The target was molybdopterin oxidoreductase, possibly a single domain of it, and the starting design was a helical minibinder of 83 residues. All structures and effects on binding described here were computed, and none was measured in a laboratory.

Target sequence: MNGVDLVLRALHHGEQHLAKELTTVAERHRTDHEVHHVATDLAHWSREHAQRLADTGQDRGPHLGNPPTDHSPGLLSAMREKAAQALGHRPEPALLLLRDLRDLHLAAAQNSLYWEMLAQAAQATRDDDLLALVSACHPQTLRQMRWTNTMIKNLSPQVLSSL

Starting design: PLTERERFVEALYALFYRLKFFRDYGDPDDAAELLAAARNFYSRFNDEFDFAEFARQAARFDPDDRDSVKAFYRLLLRLLRRL

The predicted pose of the binder on its target:
């Protein structure tokens, strides 16, 4: 398995992970309309990226793992909420949002670096199909990073300096 | 289950924040999704509410014209403020 295939597999997993985390954050913060609706839309981007990466892996020969499609969030979410309430360890909602945004940003940044690795490899080997894939997906990953960073900038003064 | 008014409010928030995101972070190549969302919103709710101004702003929308994007954003913001 060559280095490009290793990066494709890692990025496919990273996009699947980010899609799941964005979906979780959208539901956890459902009463925050911006977080709920934007994170839902950004999760869709990561699912599309994961699908395109899976399609690319099939065309190139090496099998990428199947994307997870099991979405049973209602029961599992309810069980997690009950467990957190029972333990008395429910974090302050605004601090939880800052933590979620940090974690989303870091996951998107990891994916962005994998896209960059693929772009450089595609240029070096003159792989036009791989370069087209990167050109279609990487800008959306950068917007995932920009949105999460801007949200942190806007929320931090309110959340961290409230007295 | 949501009432029809609650469905309208949720759909309006979804469209508004998609438009706000496009205004702040999108580029012209992302416009097709936004326009599809606007058409879907109109088709779901035009019979219940008179959206003549919405239809005019949607028809004028040009993702390469920042003034048209701002005008559509201000329309959706006015609709949200009436809730």
């Amino acid at each position: 398995m060559n280095g490009v295939d290793l990066v494709l597999r890692a990025l496919h997993h990273g996009e699947q992970h980010l899609a799941k985390e964005l979906t979780t954050v959208a539901e956890r913060h459902r009463t925050d309309h911006e977080v709920h609706h934007v994170a839902t839309d950004l999760a869709h981007w990561s699912r599309e990226h994961a699908q395109r990466l899976a399609d690319t892996g099939q065309d190139r020969g090496p099998h990428l793992g199947n994307p997870p499609t099991d979405h049973s969030p209602g029961l599992l979410s309810a069980m997690r909420e009950k467990a957190a309430q029972a333990l008395g360890h429910r974090p302050e909602p605004a601090l939880l949002l800052l933590r979620d945004l940090r974690d989303l940003h870091l996951a998107a940044a990891q994916n962005s670096l994998y896209w960059e690795m693929l772009a450089q490899a595609a240029q070096a080997t003159r792989d036009d199909d791989l370069l087209a894939l990167v050109s279609a997906c990487h800008p959306q990953t950068l917007r995932q990073m920009r949105w999460t960073n801007t949200m942190i900038k806007n929320l931090s003064p309110q959340v961290l300096s409230s007295l | 289950p949501l009432t029809e008014r609650e469905r309208f409010v949720e759909a309006l928030y979804a469209l508004f924040y998609r438009l706000k995101f496009f205004r702040d972070y999108g580029d012209p190549d992302d416009a097709a999704e936004l326009l599809a969302a606007a058409r879907n919103f109109y088709s779901r709710f035009n019979d219940e509410f008179d959206f003549a101004e919405f239809a005019r702003q949607a028809a004028r929308f040009d993702p390469d014209d920042r003034d048209s994007v701002k005008a559509f954003y201000r329309l959706l913001l006015r609709l949200l403020r009436r809730l």

The binder met the target mainly through helix 1. Its Glu10, Tyr13, Ala14 and Tyr17 lay against a patch formed by target His33, Glu34 and His37, while its Arg18 and Lys20 made salt bridges with target Asp41 and Glu34, respectively. Farther along, binder Phe21 and Tyr25 rested on the surface around target Trp147. Binder Asp27, in the following loop, and Asp30, in helix 2, both paired with target Arg143. Every mutation below was made in the binder.

## Variant 1

The mutations were Glu10 to Asp, Asp27 to Glu and Leu80 to Val. Glu10 had hydrogen-bonded to target His37 and Asp27 had paired with target Arg143, while Leu80, in helix 4, had no lasting target contact. The predicted verdict was strongly detrimental, and the starting design remained the running best.

The variant could not be placed reliably on the target. The shorter Asp10 might have fallen short of target His37, but its effect was not isolated.

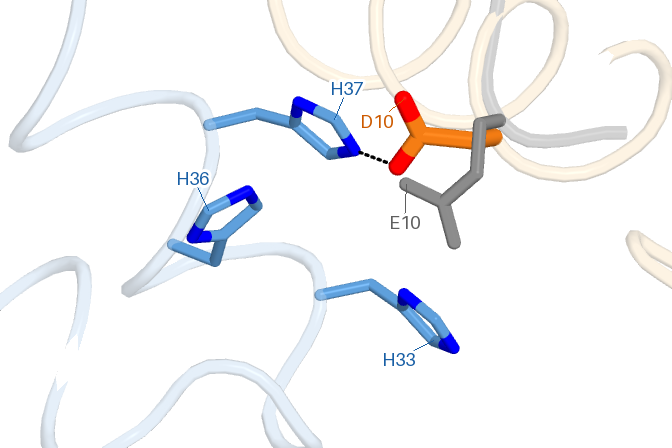
Glu10 to Asp, with the old side chain in gray, the new one in orange, and target His33, His36 and His37 in blue. Each close-up shows one of several predicted models, with close polar atoms joined by dashes; the text goes by what most predictions agree on, which may be fewer bonds.

## Variant 2

This variant combined Tyr25 to Phe, Asp27 to Glu and Asp47 to Gly. Tyr25 had lain against target Arg143, Arg146 and Trp147, with a hydrogen bond to Thr150 and a backbone hydrogen bond to Arg143. Asp27 had paired with that same arginine, and Asp47 in helix 2 had no regular target partner. With these mutations introduced, binding was predicted to stay about the same, and they were not kept.

Phe25 lost both hydrogen bonds but touched all four target residues. Glu27 leaned on target Arg143 and formed its salt bridge with Arg146 instead. The ring at position 25 appeared to matter more than its hydroxyl.

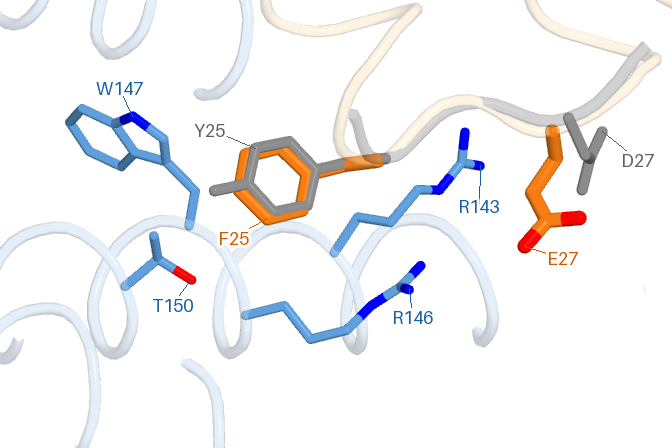
Tyr25 to Phe and Asp27 to Glu, beside target Arg143, Arg146, Trp147 and Thr150.

## Variant 3

Ala11 to Gly accompanied Asp27 to Glu. Ala11 sat in helix 1 without consistently touching the target, and Asp27 was a partner of target Arg143. With both in place, modelled binding was far weaker than for the running best.

No dependable bound arrangement emerged. Because Glu27 had been tolerated in variant 2, Gly11 was the likelier cause. Glycine's flexible backbone may have destabilized the helix that carried most of the interface.

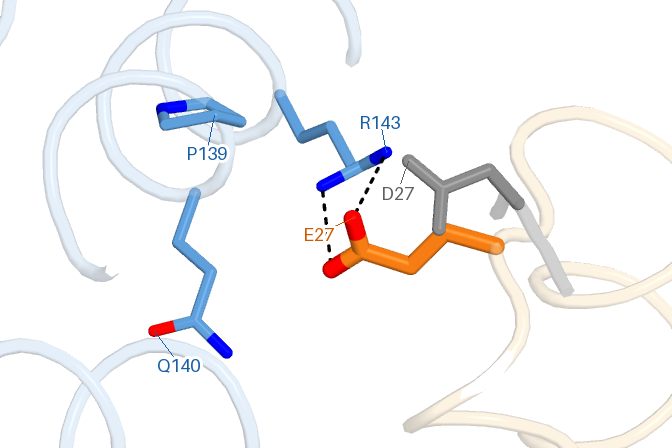
Asp27 to Glu, near target Pro139, Gln140 and Arg143.

## Variant 4

The mutations were Glu10 to His, Phe21 to Leu and Asp30 to Gln. Glu10 had bonded to target His37, and Asp30 to target Arg143. Phe21 had nestled among target Val38, Leu42, Trp45, Arg143 and Trp147. Against the target, the variant showed a large computed loss in affinity.

Its position was too uncertain to read contacts from. Leucine might have underfilled the space taken by the ring, and glutamine could not supply the charge for a salt bridge. Any of the three mutations could have contributed.

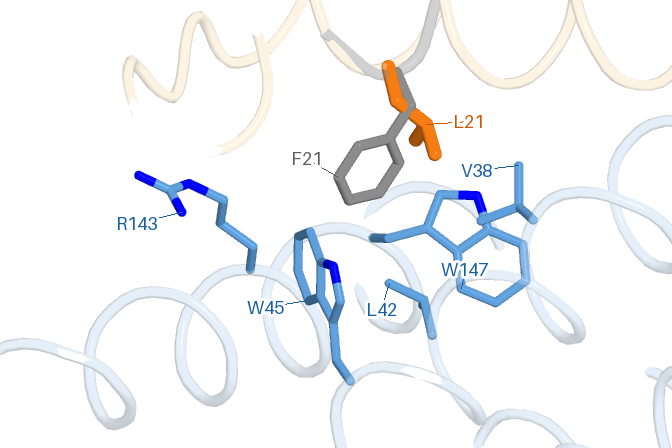
Phe21 to Leu, laid onto the earlier design's pose among target Val38, Leu42, Trp45, Arg143 and Trp147.

## Variant 5

Ala38 to Val in helix 2 was paired with Leu79 to Val in helix 4. Neither original residue had a persistent target contact. Taken together, the two were expected to make the design bind far less tightly than the running best.

The complex was poorly defined, and no lost contact explained the result. Valine branches close to the backbone and suits helices less well than alanine or leucine, so the binder's own fold may have suffered.

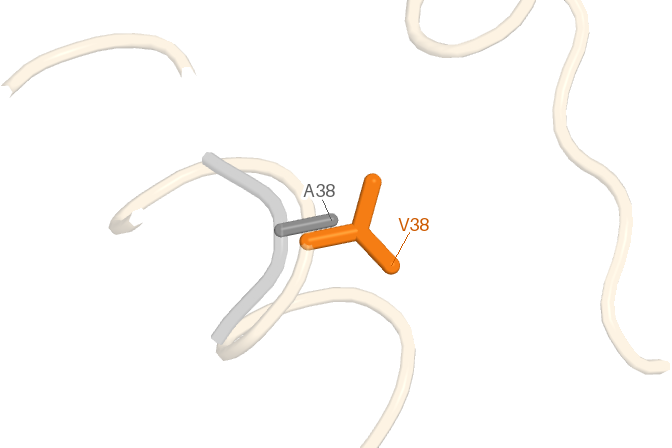
Ala38 to Val, laid onto the earlier design's pose, with no target residue close enough to draw.

## Variant 6

This variant carried Ala14 to Arg, Tyr17 to Phe and Glu33 to Arg. Ala14 had sat against target His37, and Tyr17 against target His33 and Glu34. Binder Glu33, in helix 2, had only grazed target His44 and Trp45. The computed effect on binding was severely detrimental.

No trustworthy placement was found. A long arginine may not have fitted where alanine's methyl group met the target helix, although the other two mutations could not be ruled out.

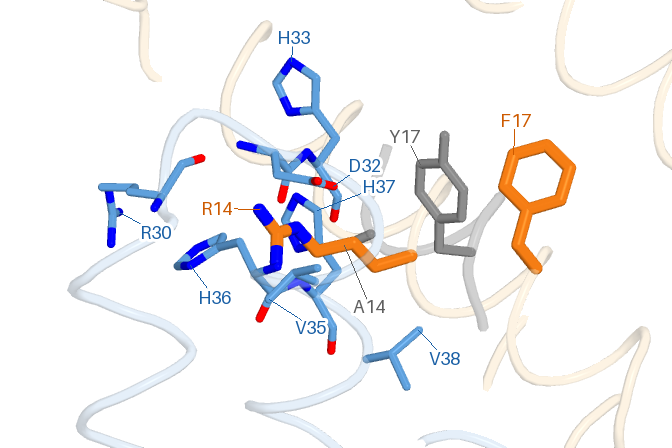
Tyr17 to Phe and Ala14 to Arg, overlaid on the earlier design's pose near target Arg30, His33, His36 and His37.

## Variant 7

The mutations were Tyr13 to Leu, Phe21 to Tyr and Asp27 to Glu. Tyr13 had touched target His33, Phe21 had occupied the hydrophobic patch around target Leu42, Trp45 and Trp147, and Asp27 had paired with target Arg143. Introducing all three was predicted to weaken binding sharply.

The new contacts could not be established. Burying a hydroxyl at position 21 without a partner could have been costly, as could removing the ring at position 13. Glu27 was less suspect, given variant 2.

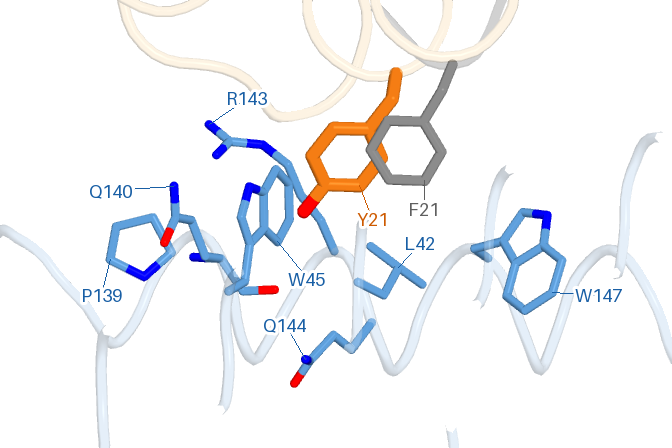
Phe21 to Tyr, overlaid on the earlier design's pose near target Leu42, Trp45, Gln140, Arg143 and Trp147.

## Variant 8

Tyr25 to Gly came with Asp30 to Tyr. Tyr25 had contacted target Arg143, Arg146, Trp147 and Thr150, and Asp30 had formed a salt bridge with target Arg143. With this pair in place, predicted binding was much weaker than for the running best.

The binder took up no clear position. Glycine removed the ring that Phe25 had preserved in variant 2, while Tyr30 removed a negative charge. Lost packing, a looser helix and lost charge pairing were all plausible causes.

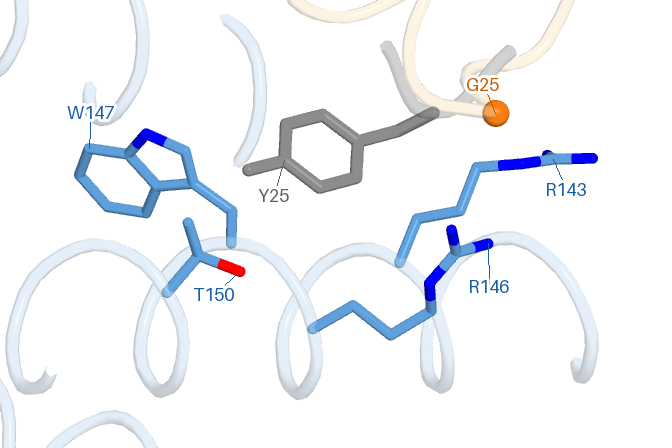
Tyr25 to Gly, laid onto the earlier design's pose beside target Arg143, Arg146, Trp147 and Thr150.

## Variant 9

Helix 1 received Glu10 to Gly, Phe21 to Gln and Tyr25 to Gln. Glu10 had bonded to target His37, and both rings had pressed against target Arg143 and Trp147, among other residues. The result was a steep loss in predicted affinity.

There was no reliable model of the complex. Polar, flexible glutamines were probably poor substitutes for rings on this largely hydrophobic surface, and glycine may also have loosened the helix.

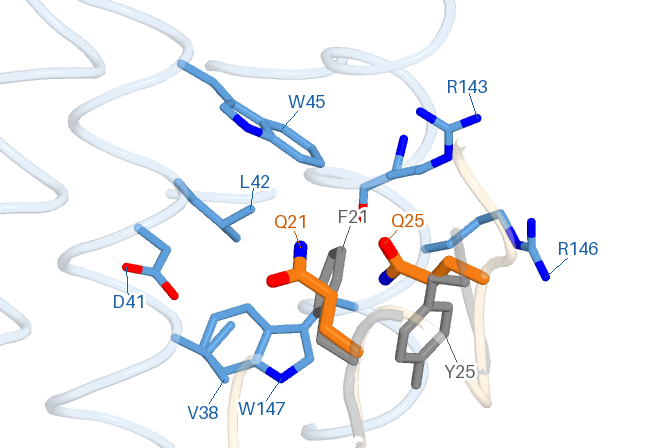
Phe21 to Gln and Tyr25 to Gln, overlaid on the earlier design's pose near target Val38, Leu42, Trp45, Arg143 and Trp147.

## Variant 10

The mutations were Tyr25 to Phe, Asp29 to Ala and Arg56 to Glu. Tyr25 had lain against target Arg143, Arg146 and Trp147 and bonded to Thr150. Asp29 in helix 2 and Arg56 in helix 3 had no stable target contacts. As a whole, this variant was expected to bind more tightly than the starting design, and it became the running best.

Phe25 touched the same four target residues without hydrogen bonds. It had done so in variant 2 with no net gain, so the contacts did not explain the improvement. Ala29 might have steadied helix 2, or Glu56 might have altered the binder's internal charge balance. All three mutations were carried forward.

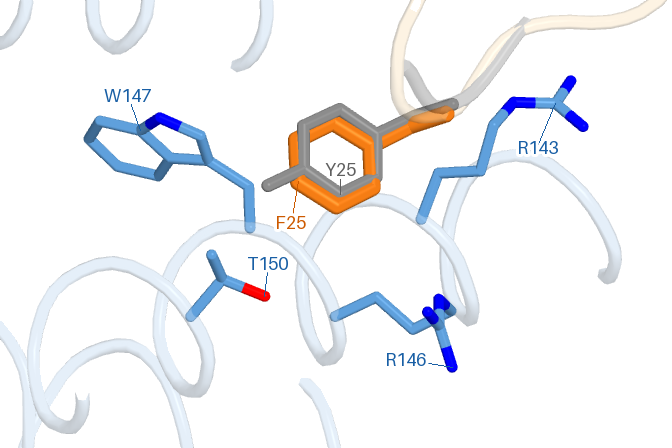
Tyr25 to Phe, against target Arg143, Arg146, Trp147 and Thr150.

## Variant 11

Glu6 to Ala, Glu10 to Asp and Pro28 to Asp were made in the new running best. There, Glu10 only brushed target His33 and His37, and neither Glu6 in helix 1 nor Pro28 in helix 2 held a target contact. The predicted verdict was heavily detrimental.

The binding arrangement was unresolved. Asp10 had now appeared in two large losses, yet Glu10's faint contacts offered little explanation. Removing the rigid proline at the start of helix 2 might also have disturbed the neighboring acidic residues.

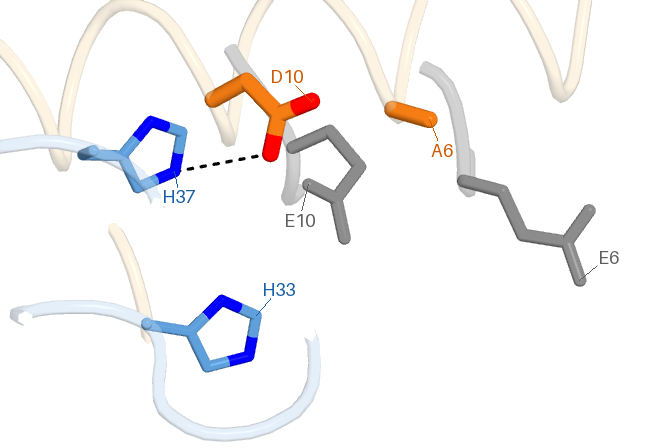
Glu10 to Asp and Glu6 to Ala, with target His33 and His37.

## Variant 12

This variant combined Glu10 to Gln, Arg18 to Leu and Asp27 to Asn. Glu10 had lightly touched target His33 and His37, while Arg18 and Asp27 had formed salt bridges with target Asp41 and Arg143, respectively. Once these were introduced, binding was predicted to weaken greatly.

No convincing complex formed in the model. Each mutation removed a charge, and the loss of two salt bridges at once was a reasonable explanation, though their shares could not be separated.

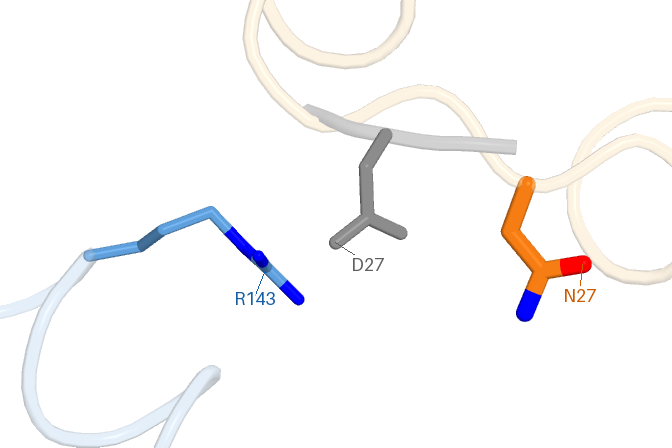
Asp27 to Asn, laid onto the earlier design's pose beside target Arg143.

## Variant 13

Phe8 to Tyr in helix 1 was paired with Leu80 to Val in helix 4. Neither original residue had a sustained target contact. With both in place, modelled binding was stronger than for the running best, which this variant replaced.

Tyr8 and Val80 did not engage the target either, so the benefit was presumably indirect, perhaps through adjusted packing between the binder's helices. Val80 had also been in variant 1, which suggested that it was not the main cause of that loss.

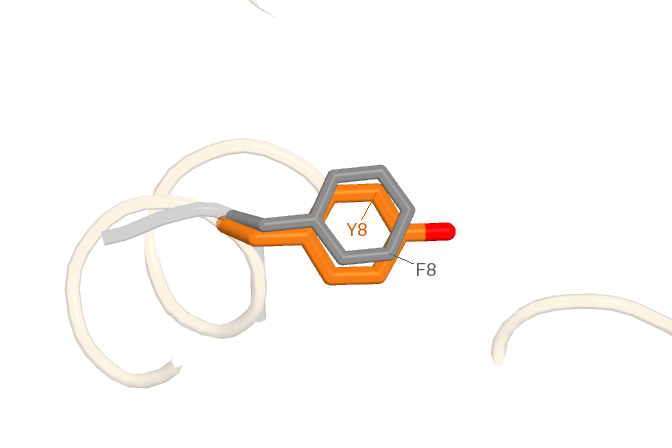
Phe8 to Tyr, with no target residue near enough to draw.

## Variant 14

The mutations were Asp64 to Leu, in a loop, and Leu77 to Ala, in helix 4. Neither position had been in regular contact with the target. The variant showed a loss in computed affinity and was not kept.

The new residues also stayed off the target. Elsewhere, binder Phe25 gained packing against target Arg143 but lost its backbone hydrogen bond to it. A change in the loop or in helix packing may have shifted the interface from a distance.

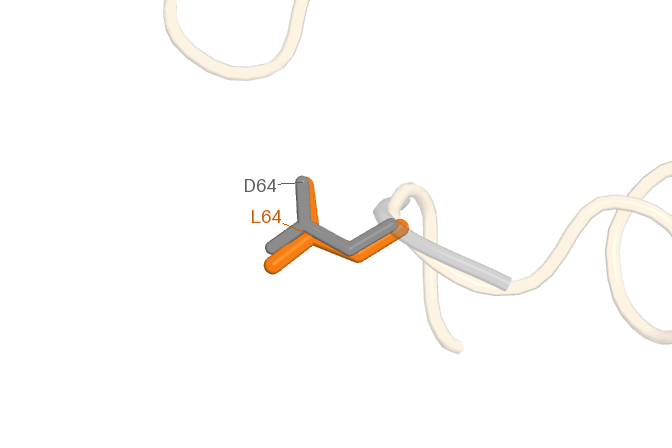
Asp64 to Leu, with no target residue near enough to draw.

## Variant 15

Asp27 to Glu was combined with Leu35 to Ala and Asn40 to Asp. Asp27 had both rested against target Arg143 and formed a salt bridge with it. The other two, in helix 2, had no lasting target contacts. Overall, the variant was expected to bind about as tightly as the running best, which stayed unchanged.

Glu27 still touched target Arg143 but lost the salt bridge, while binder Phe25 gained packing against that arginine. These changes may have offset each other. Ala35 and Asp40 remained outside the interface.

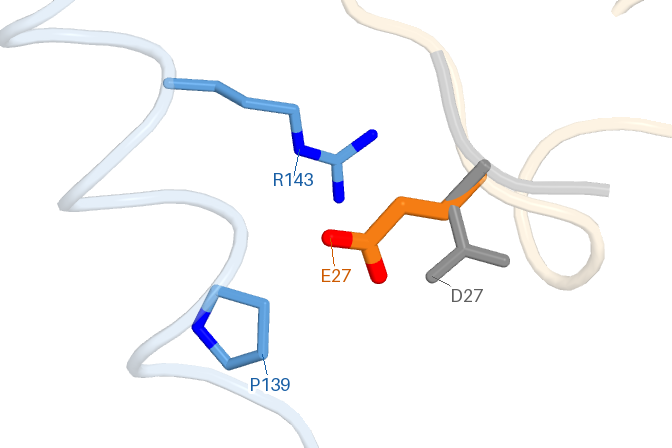
Asp27 to Glu, beside target Pro139 and Arg143.

## The resulting design

The overall best was variant 13: PLTERERYVEALYALFYRLKFFRDFGDPADAAELLAAARNFYSRFNDEFDFAEFAEQAARFDPDDRDSVKAFYRLLLRLVRRL

It carried Phe8 to Tyr, Tyr25 to Phe, Asp29 to Ala, Arg56 to Glu and Leu80 to Val. Its interface was modelled with confidence, and its predicted binding was far better than that of the starting design. Of the mutated residues, only Phe25 consistently touched the target, lying against target Arg146, Trp147 and Thr150 and making a backbone hydrogen bond to Arg143.

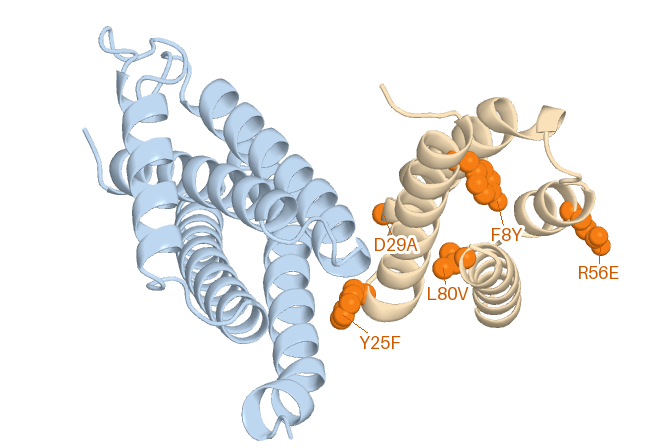
The whole final complex, with the target in pale blue, the binder in pale orange and the side chains that differ from the start as orange spheres.

## What the predictions favored

The predictions favored a binder helix presenting Phe21 to target Val38, Leu42, Trp45 and Trp147, with a second ring, Phe or Tyr, at position 25. Along the same helix, the best design kept aromatic Tyr13 and Tyr17 and a small Ala14 against the patch around target His33 and His37. It also kept complementary charges: binder Arg18 and Lys20 faced target Asp41 and Glu34, and binder Asp27 and Asp30 faced target Arg143. Glu was tolerated at position 27 in two combinations. Binder Glu33 remained close to target Glu48, a possible repulsion.

Because mutations always came in groups, preferences at single positions were inferences. The predictions disfavored variants that replaced Phe21, removed the ring at position 25, put a bulky residue at position 14 or neutralized salt-bridging residues. Every variant that replaced Glu10 also fared badly, despite its limited contacts. Positions away from the target seemed to matter in both directions, and there the changes to avoid were glycine within helix 1, the pairing of Val38 with Val79, and the pairing of Leu64 with Ala77.